The target is a UPF0033 domain-containing protein from Microbulbifer.

Target sequence: MTNSSGPATADIPAAGLRADVTVDARRLPCPQPLLLMRRALRQQAAGTVVEVLATDSGSWRDFHSFAQLSGTQLLRAEQRQDHYCYWLRASE

Starting nanobody, numbered sequentially: QLQLVESGGGLVQAGGSMRLSCAASRNVINYDIGWHRQAPGKQRELVAKITAISMGRYDSVKGRFTISRDNTKNTVYLQMNSLKVEDTAVYYCAAYNIPLLIIYWGQGTQVTVSS

Backbone model:
Amino acid sequence: MTNSSGPATADIPAAGLRADVTVDARRLPCPQPLLLMRRALRQQAAGTVVEVLATDSGSWRDFHSFAQLSGTQLLRAEQRQDHYCYWLRASE
Amino acid sequence: QLQLVESGGGLVQAGGSMRLSCAASRNVINYDIGWHRQAPGKQRELVAKITAISMGRYDSVKGRFTISRDNTKNTVYLQMNSLKVEDTAVYYCAAYNIPLLIIYWGQGTQVTVSS
Repeated sequence: MTNSSGPATADIPAAGLRADVTVDARRLPCPQPLLLMRRALRQQAAGTVVEVLATDSGSWRDFHSFAQLSGTQLLRAEQRQDHYCYWLRASE
Repeated sequence: QLQLVESGGGLVQAGGSMRLSCAASRNVINYDIGWHRQAPGKQRELVAKITAISMGRYDSVKGRFTISRDNTKNTVYLQMNSLKVEDTAVYYCAAYNIPLLIIYWGQGTQVTVSS
């Protein structure tokens, strides 16, 4: 129902959300962060949490659009002071 | 998929010592390996790192913590000396695949330093 975040994942407490794998895509232009994230997700067992760090502001639209179109669970997205952080759950 | 399992955590009195172990599911000689910690309400921070290429070391805790690697056992250690209450945190082992820009994390081990 909302376009700005993943409210379906609101039951994941901020203090309890931790990544099993981090993809550091900072300083890479779009679409590199998305492509690296997709490669990392394909390598993971279902349920694995992948954290992606990015600086290109286009990543915000790319990650939300990908999650909506692919059905991939985007657990949280944050705009921090100098980068963006995205958490995704690998699916079958 | 590379898996990392930390062990050796627990309760220790201030001034004491503790050694953490990180067992890797496969050979990690070509990985940089690091230890990070996260205290309640704080961001995860790098504590020590050992590089693959030069076997170089990076320590952020002013010589109180020492990282070492035993490649015959696929194991990395964190020796923590002169422990202080502020060292209380969950300690995570991390393996860095630099070419792929991927960091693999262990599940963490709790270290609690009592006064």

All structures and effects on binding described here are computed, not measured.

## Design 1

What do L100→Y and I103→T, both in the binder's CDR3, do to the starting template? Predicted affinity falls. L100 grazes target L36 and R39, while I103 rests against target T22 and shares a backbone hydrogen bond with it. The variant has no reliable pose, so either the bulkier tyrosine or the more polar threonine could be responsible.

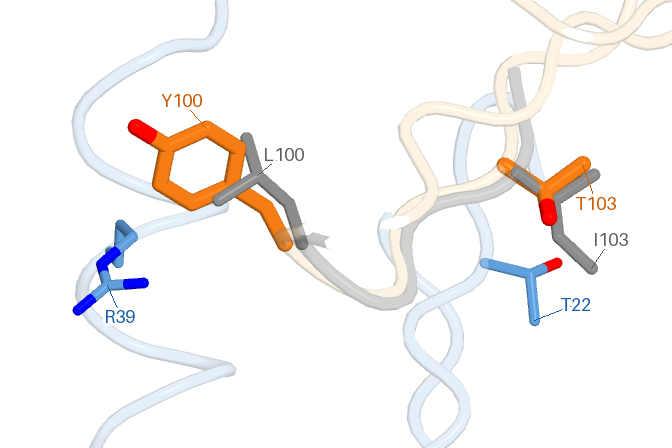
L100→Y and I103→T are shown with old side chains gray, new ones orange, and target T22 and R39 blue. Here and below, any dashes link polar atoms that lie close in one sampled model; some don't hold up in repeat predictions, and the text doesn't count them.

## Design 2

How do L101→G and I102→Q in CDR3 fare? They come out far behind in the prediction. L101 makes a backbone hydrogen bond with target D24, and I102 skims a patch including target V21, V23 and A40. The new pose is uncertain, but glycine may loosen the backbone, and glutamine probably suits that nonpolar patch poorly.

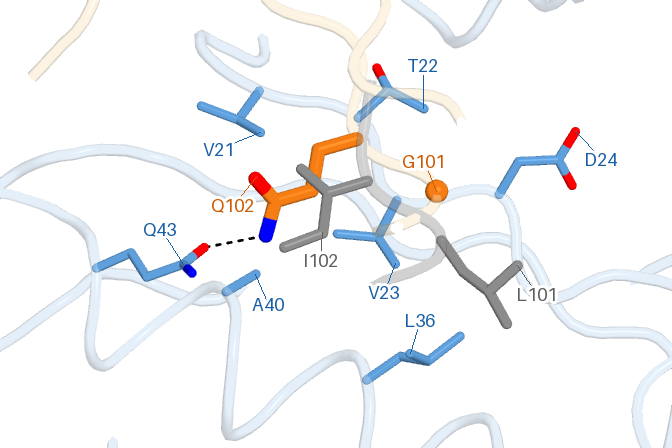
L101→G and I102→Q appear with target V21, V23, D24 and A40.

## Design 3

What follows from I102→T and I103→A in CDR3? The pair is predicted to be strongly deleterious, and no dependable pose emerges. Both changes remove nonpolar surface, plausibly leaving less to cover target V21, T22 and V23.

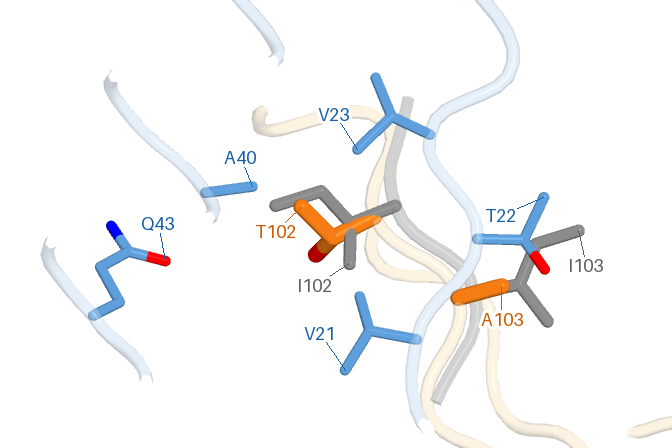
I102→T and I103→A are laid onto the template's pose beside target V21, T22 and V23.

## Design 4

What about R57→Y in CDR2 with I102→L in CDR3? Predicted affinity rises, and this design becomes the template. The pose shifts, and L102 settles against target V23, which isoleucine only brushes. Leucine branches farther from the backbone and may fit better here. Position 57 has no lasting target contact before or after, though its contribution cannot be separated out.

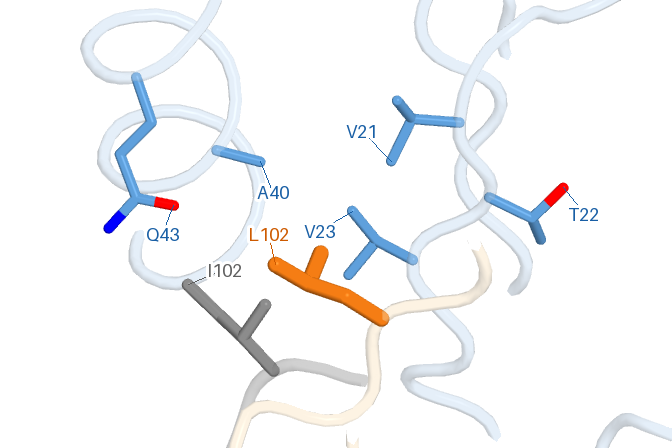
I102→L is drawn with target V21, V23 and A40.

## Design 5

How does CDR3 respond to L100→H and I103→Y? Predicted affinity falls sharply. In the template, L100 lightly meets target L36 and R39, and I103 lies against target I12 and T22. Histidine may be too polar for its spot, but without a trustworthy pose neither change can be singled out.

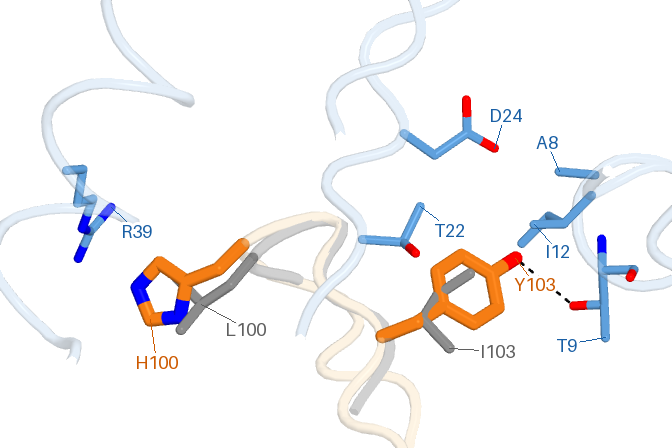
L100→H and I103→Y appear with target I12, T22 and R39.

## Design 6

What is the effect of Y58→N in CDR2 and Y96→L in CDR3? The design comes out far behind in the prediction. Both tyrosines lean on the target's N-terminal stretch, Y58 on N3 and Y96 on T9. Losing the broad rings may remove that support, although the variant cannot be placed reliably.

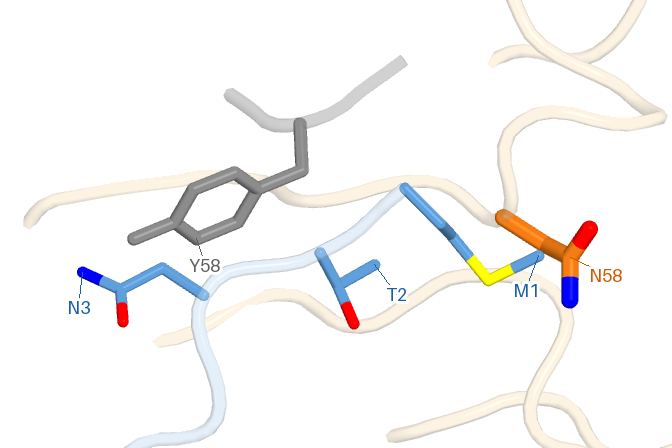
Y58→N is laid onto the template's pose near target M1, T2 and N3.

## Design 7

Where do I53→T in CDR2 and I103→Y in CDR3 leave the binder? It ends up behind the template in the prediction. Y103 keeps the backbone bond to target T22 and the contacts with I12 and T22, and also reaches target T9. Neither residue at 53 steadily touches the target, so the contacts do not explain the loss.

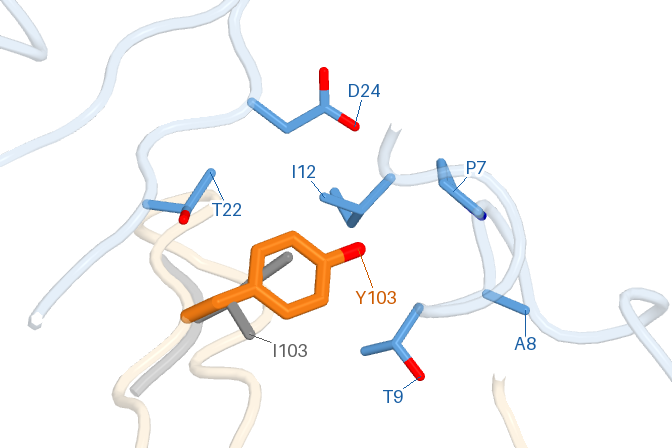
I103→Y is shown with target T9, I12 and T22.

## Design 8

What if CDR3 takes L100→E and I103→W? Predicted affinity falls steeply. Glutamate could in principle pair with target R39, but no credible pose supports this. A charge near target L36 may be costly, or tryptophan may fit poorly where isoleucine meets target I12 and T22.

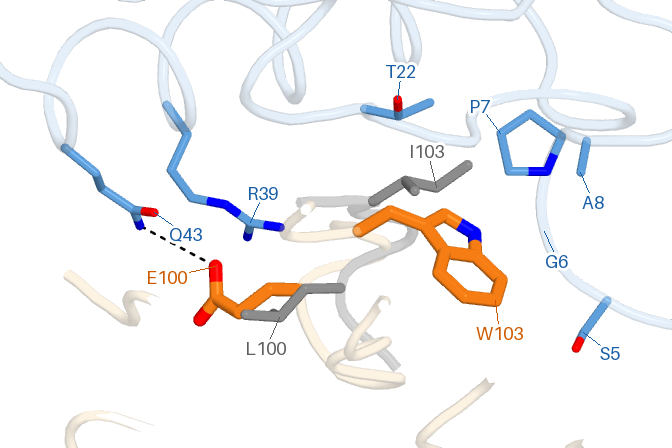
L100→E and I103→W appear with target T22, R39 and Q43.

## Design 9

How does Y58→A in CDR2 combine with I103→Y in CDR3? Together they are predicted to be deleterious. A58 loses the contact with target N3. Y103 stays bonded to the backbone of target T22 but trades target I12 for G6 and P7. Either lost contact could matter.

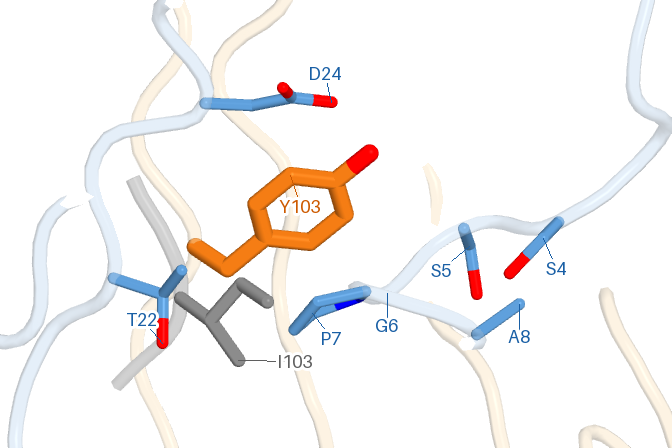
I103→Y is drawn with target G6, P7 and T22.

## Design 10

And Y58→Q with I103→K, at the same positions? This design lands far behind in the prediction, with no settled pose. It gives up the ring beside target N3 and introduces a charge where isoleucine meets target I12, both plausible costs.

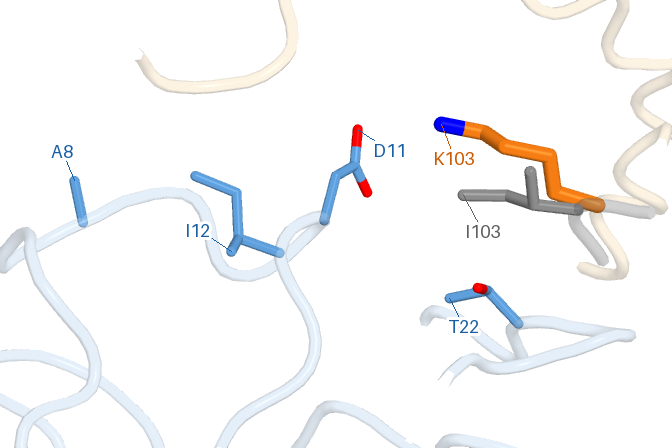
I103→K appears with target D11, I12 and T22.

## Design 11

What do M55→I in CDR2 and I98→K in CDR3 bring? They come out ahead in the prediction, and both enter the template. Neither position holds a steady target contact before or after, but the pose shifts and the backbone of binder L100 gains a hydrogen bond to target R39. The benefit may therefore be indirect, and cannot be assigned to one change.

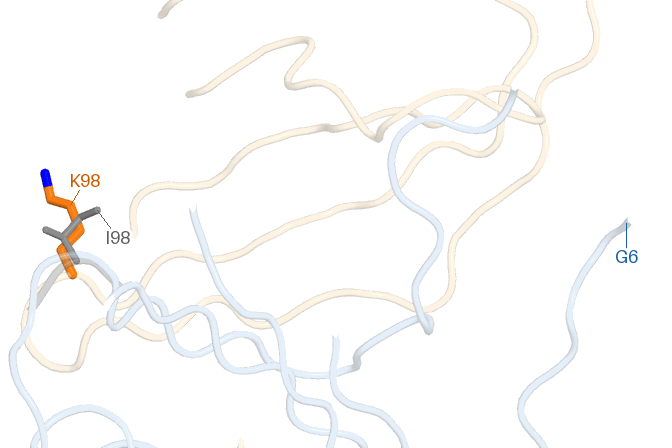
I98→K is shown with target G6.

## Design 12

How do L100→N and Y104→F in CDR3 compare with the template? Predicted affinity falls. N100 loses leucine's side-chain contact and backbone hydrogen bond with target R39, whereas F104 covers target V21 as tyrosine does. That suggests position 100 is the cause, though the missing hydroxyl at 104 may contribute.

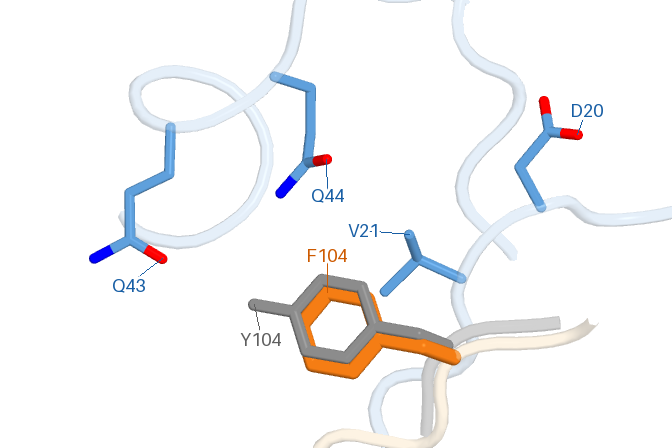
Y104→F is drawn with target D20, V21, Q43 and Q44.

## Design 13

What happens with G56→D in CDR2 and I103→Y in CDR3? The pair is predicted to be strongly beneficial and joins the template. Y103 keeps the backbone bond to target T22, while its ring lies against target I12. Position 56 has no stable target contact in either form.

The pose shifts and engages more framework: binder H36 hydrogen-bonds to the backbone of target A10, and binder R44 gains a backbone bond and close contact with target I12. These appear to outweigh the loss of the bonds from binder L100 to target R39 and binder G106 to target R18, and of binder W105's packing against target D20. Since I103→Y also occurs in three designs that fall behind, any benefit from it probably depends on the surrounding sequence.

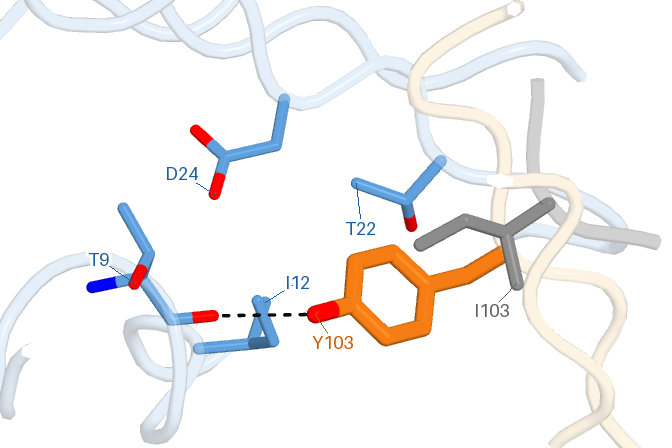
I103→Y appears with target T9, I12, T22 and D24.

## Design 14

What comes of L101→T and Y103→N in CDR3? Predicted affinity falls a long way. In the template, L101 touches target L36 and Y103 touches target I12. Smaller, polar side chains would probably serve these nonpolar partners poorly, though the new pose is too uncertain to show it.

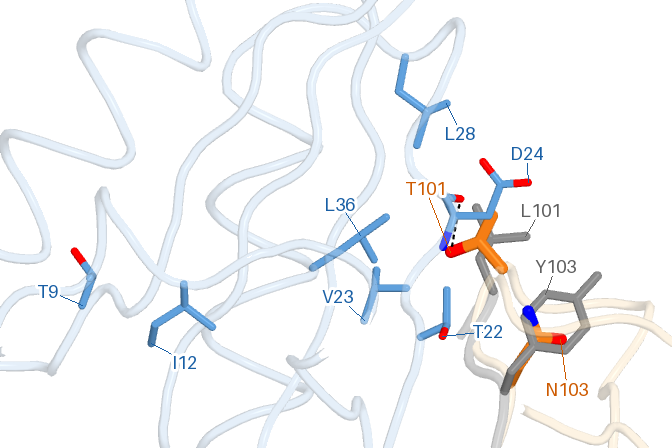
L101→T and Y103→N are shown with target I12, T22, D24 and L36.

## Design 15

How does the binder take L100→P and Y103→G in CDR3? They are predicted to be highly deleterious. The side chains that meet target R39 and I12 are gone, and no convincing pose remains. Rigid proline and flexible glycine may also unsettle the backbone pairing with target T22 and D24.

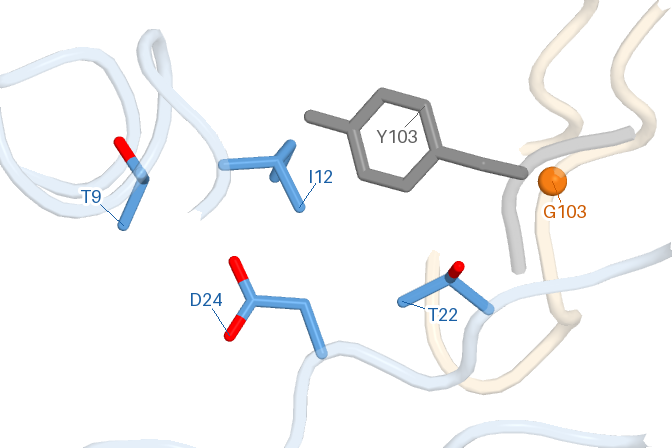
Y103→G is laid onto the template's pose beside target I12 and T22.

## Design 16

What do L101→R and Y103→V do in CDR3? The design comes out far behind in the prediction. Both backbone bonds survive. R101 adds hydrogen bonds to the backbone of target D24 and R26, and lies along target D24 and L28 instead of L36. V103 does not reach target I12.

The pose shifts, restoring the bonds to target R39 and R18 but breaking framework links to target A10, I12 and P13. The added hydrogen bonds apparently cannot repay these losses.

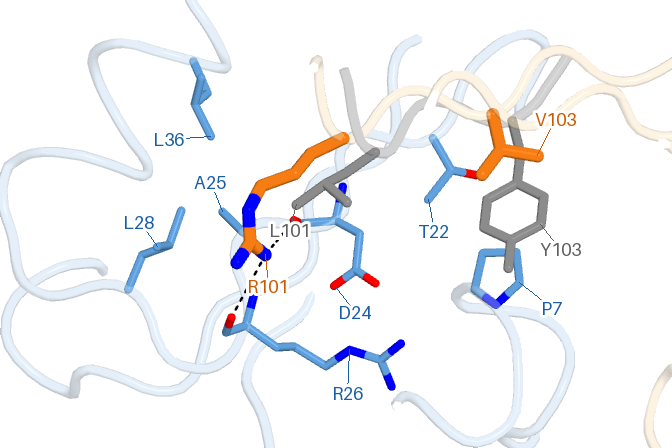
L101→R and Y103→V appear with target T22, D24, R26, L28 and L36.

## Design 17

What is the result of L100→G and L101→N in CDR3? Predicted affinity falls greatly. G100 only grazes target R39. N101 keeps the backbone bond to target D24 and adds another hydrogen bond there, but leaves target L36, while binder R44 loses touch with target A15. Again, nonpolar contact seems worth more than an extra polar bond.

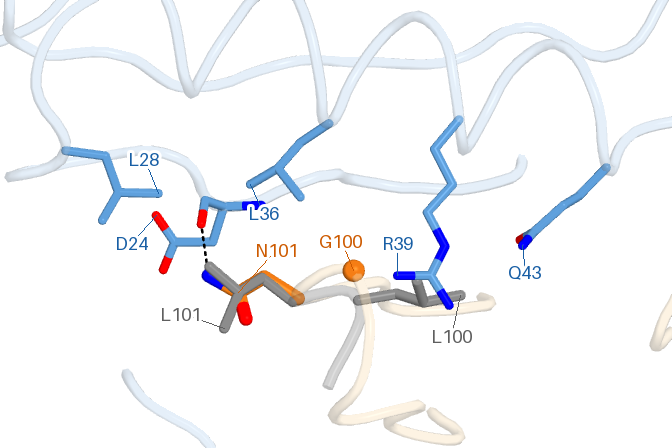
L100→G and L101→N are drawn with target D24, L36 and R39.

## What the target wants

Design 13 is the best overall, far ahead of the start in the prediction. It carries M55→I, G56→D, R57→Y, I98→K, I102→L and I103→Y.

Final sequence: QLQLVESGGGLVQAGGSMRLSCAASRNVINYDIGWHRQAPGKQRELVAKITAISIDYYDSVKGRFTISRDNTKNTVYLQMNSLKVEDTAVYYCAAYNKPLLLYYWGQGTQVTVSS

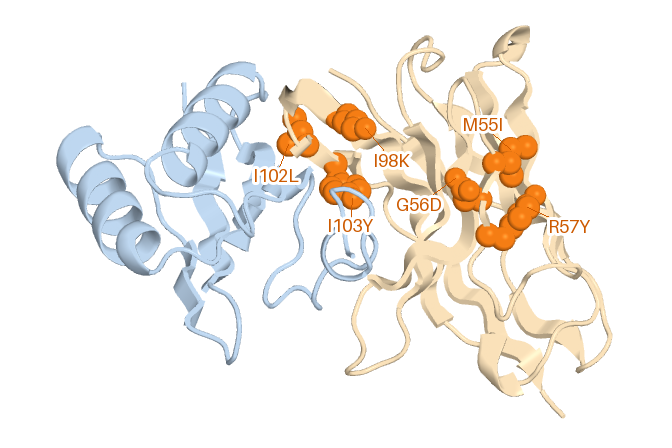
The whole final complex shows the target in pale blue, the binder in pale orange, and side chains that differ from the start as orange spheres.

The predictions favor a binder that pairs with the target's backbone, with binder L101, Y103 and W105 bonding to target D24, T22 and D20, respectively. Along this stretch they favor sizeable nonpolar side chains: leucine at 100 against target R39, at 101 against target L36, and at 102 against target V21, V23 and A40. Aromatic rings follow, with Y103 on target I12, Y104 on target V21, and W105 touching both. Tyrosine at 103 comes out ahead only in the design that also brings D56.

The favored pose adds framework support, with binder H36, Q43, R44 and L46 holding the target between A10 and A15, and R44 forming a salt bridge with target E51. The retained changes at binder positions 55, 56, 57 and 98 make no steady contact, and their individual worth is unresolved.

The predictions disfavor designs that put small, polar or charged residues at binder positions 100 to 103, even when hydrogen bonds are gained, and designs that replace Y58 or Y96. Because every change comes paired with another, these preferences are firmer as a pattern than for any single position.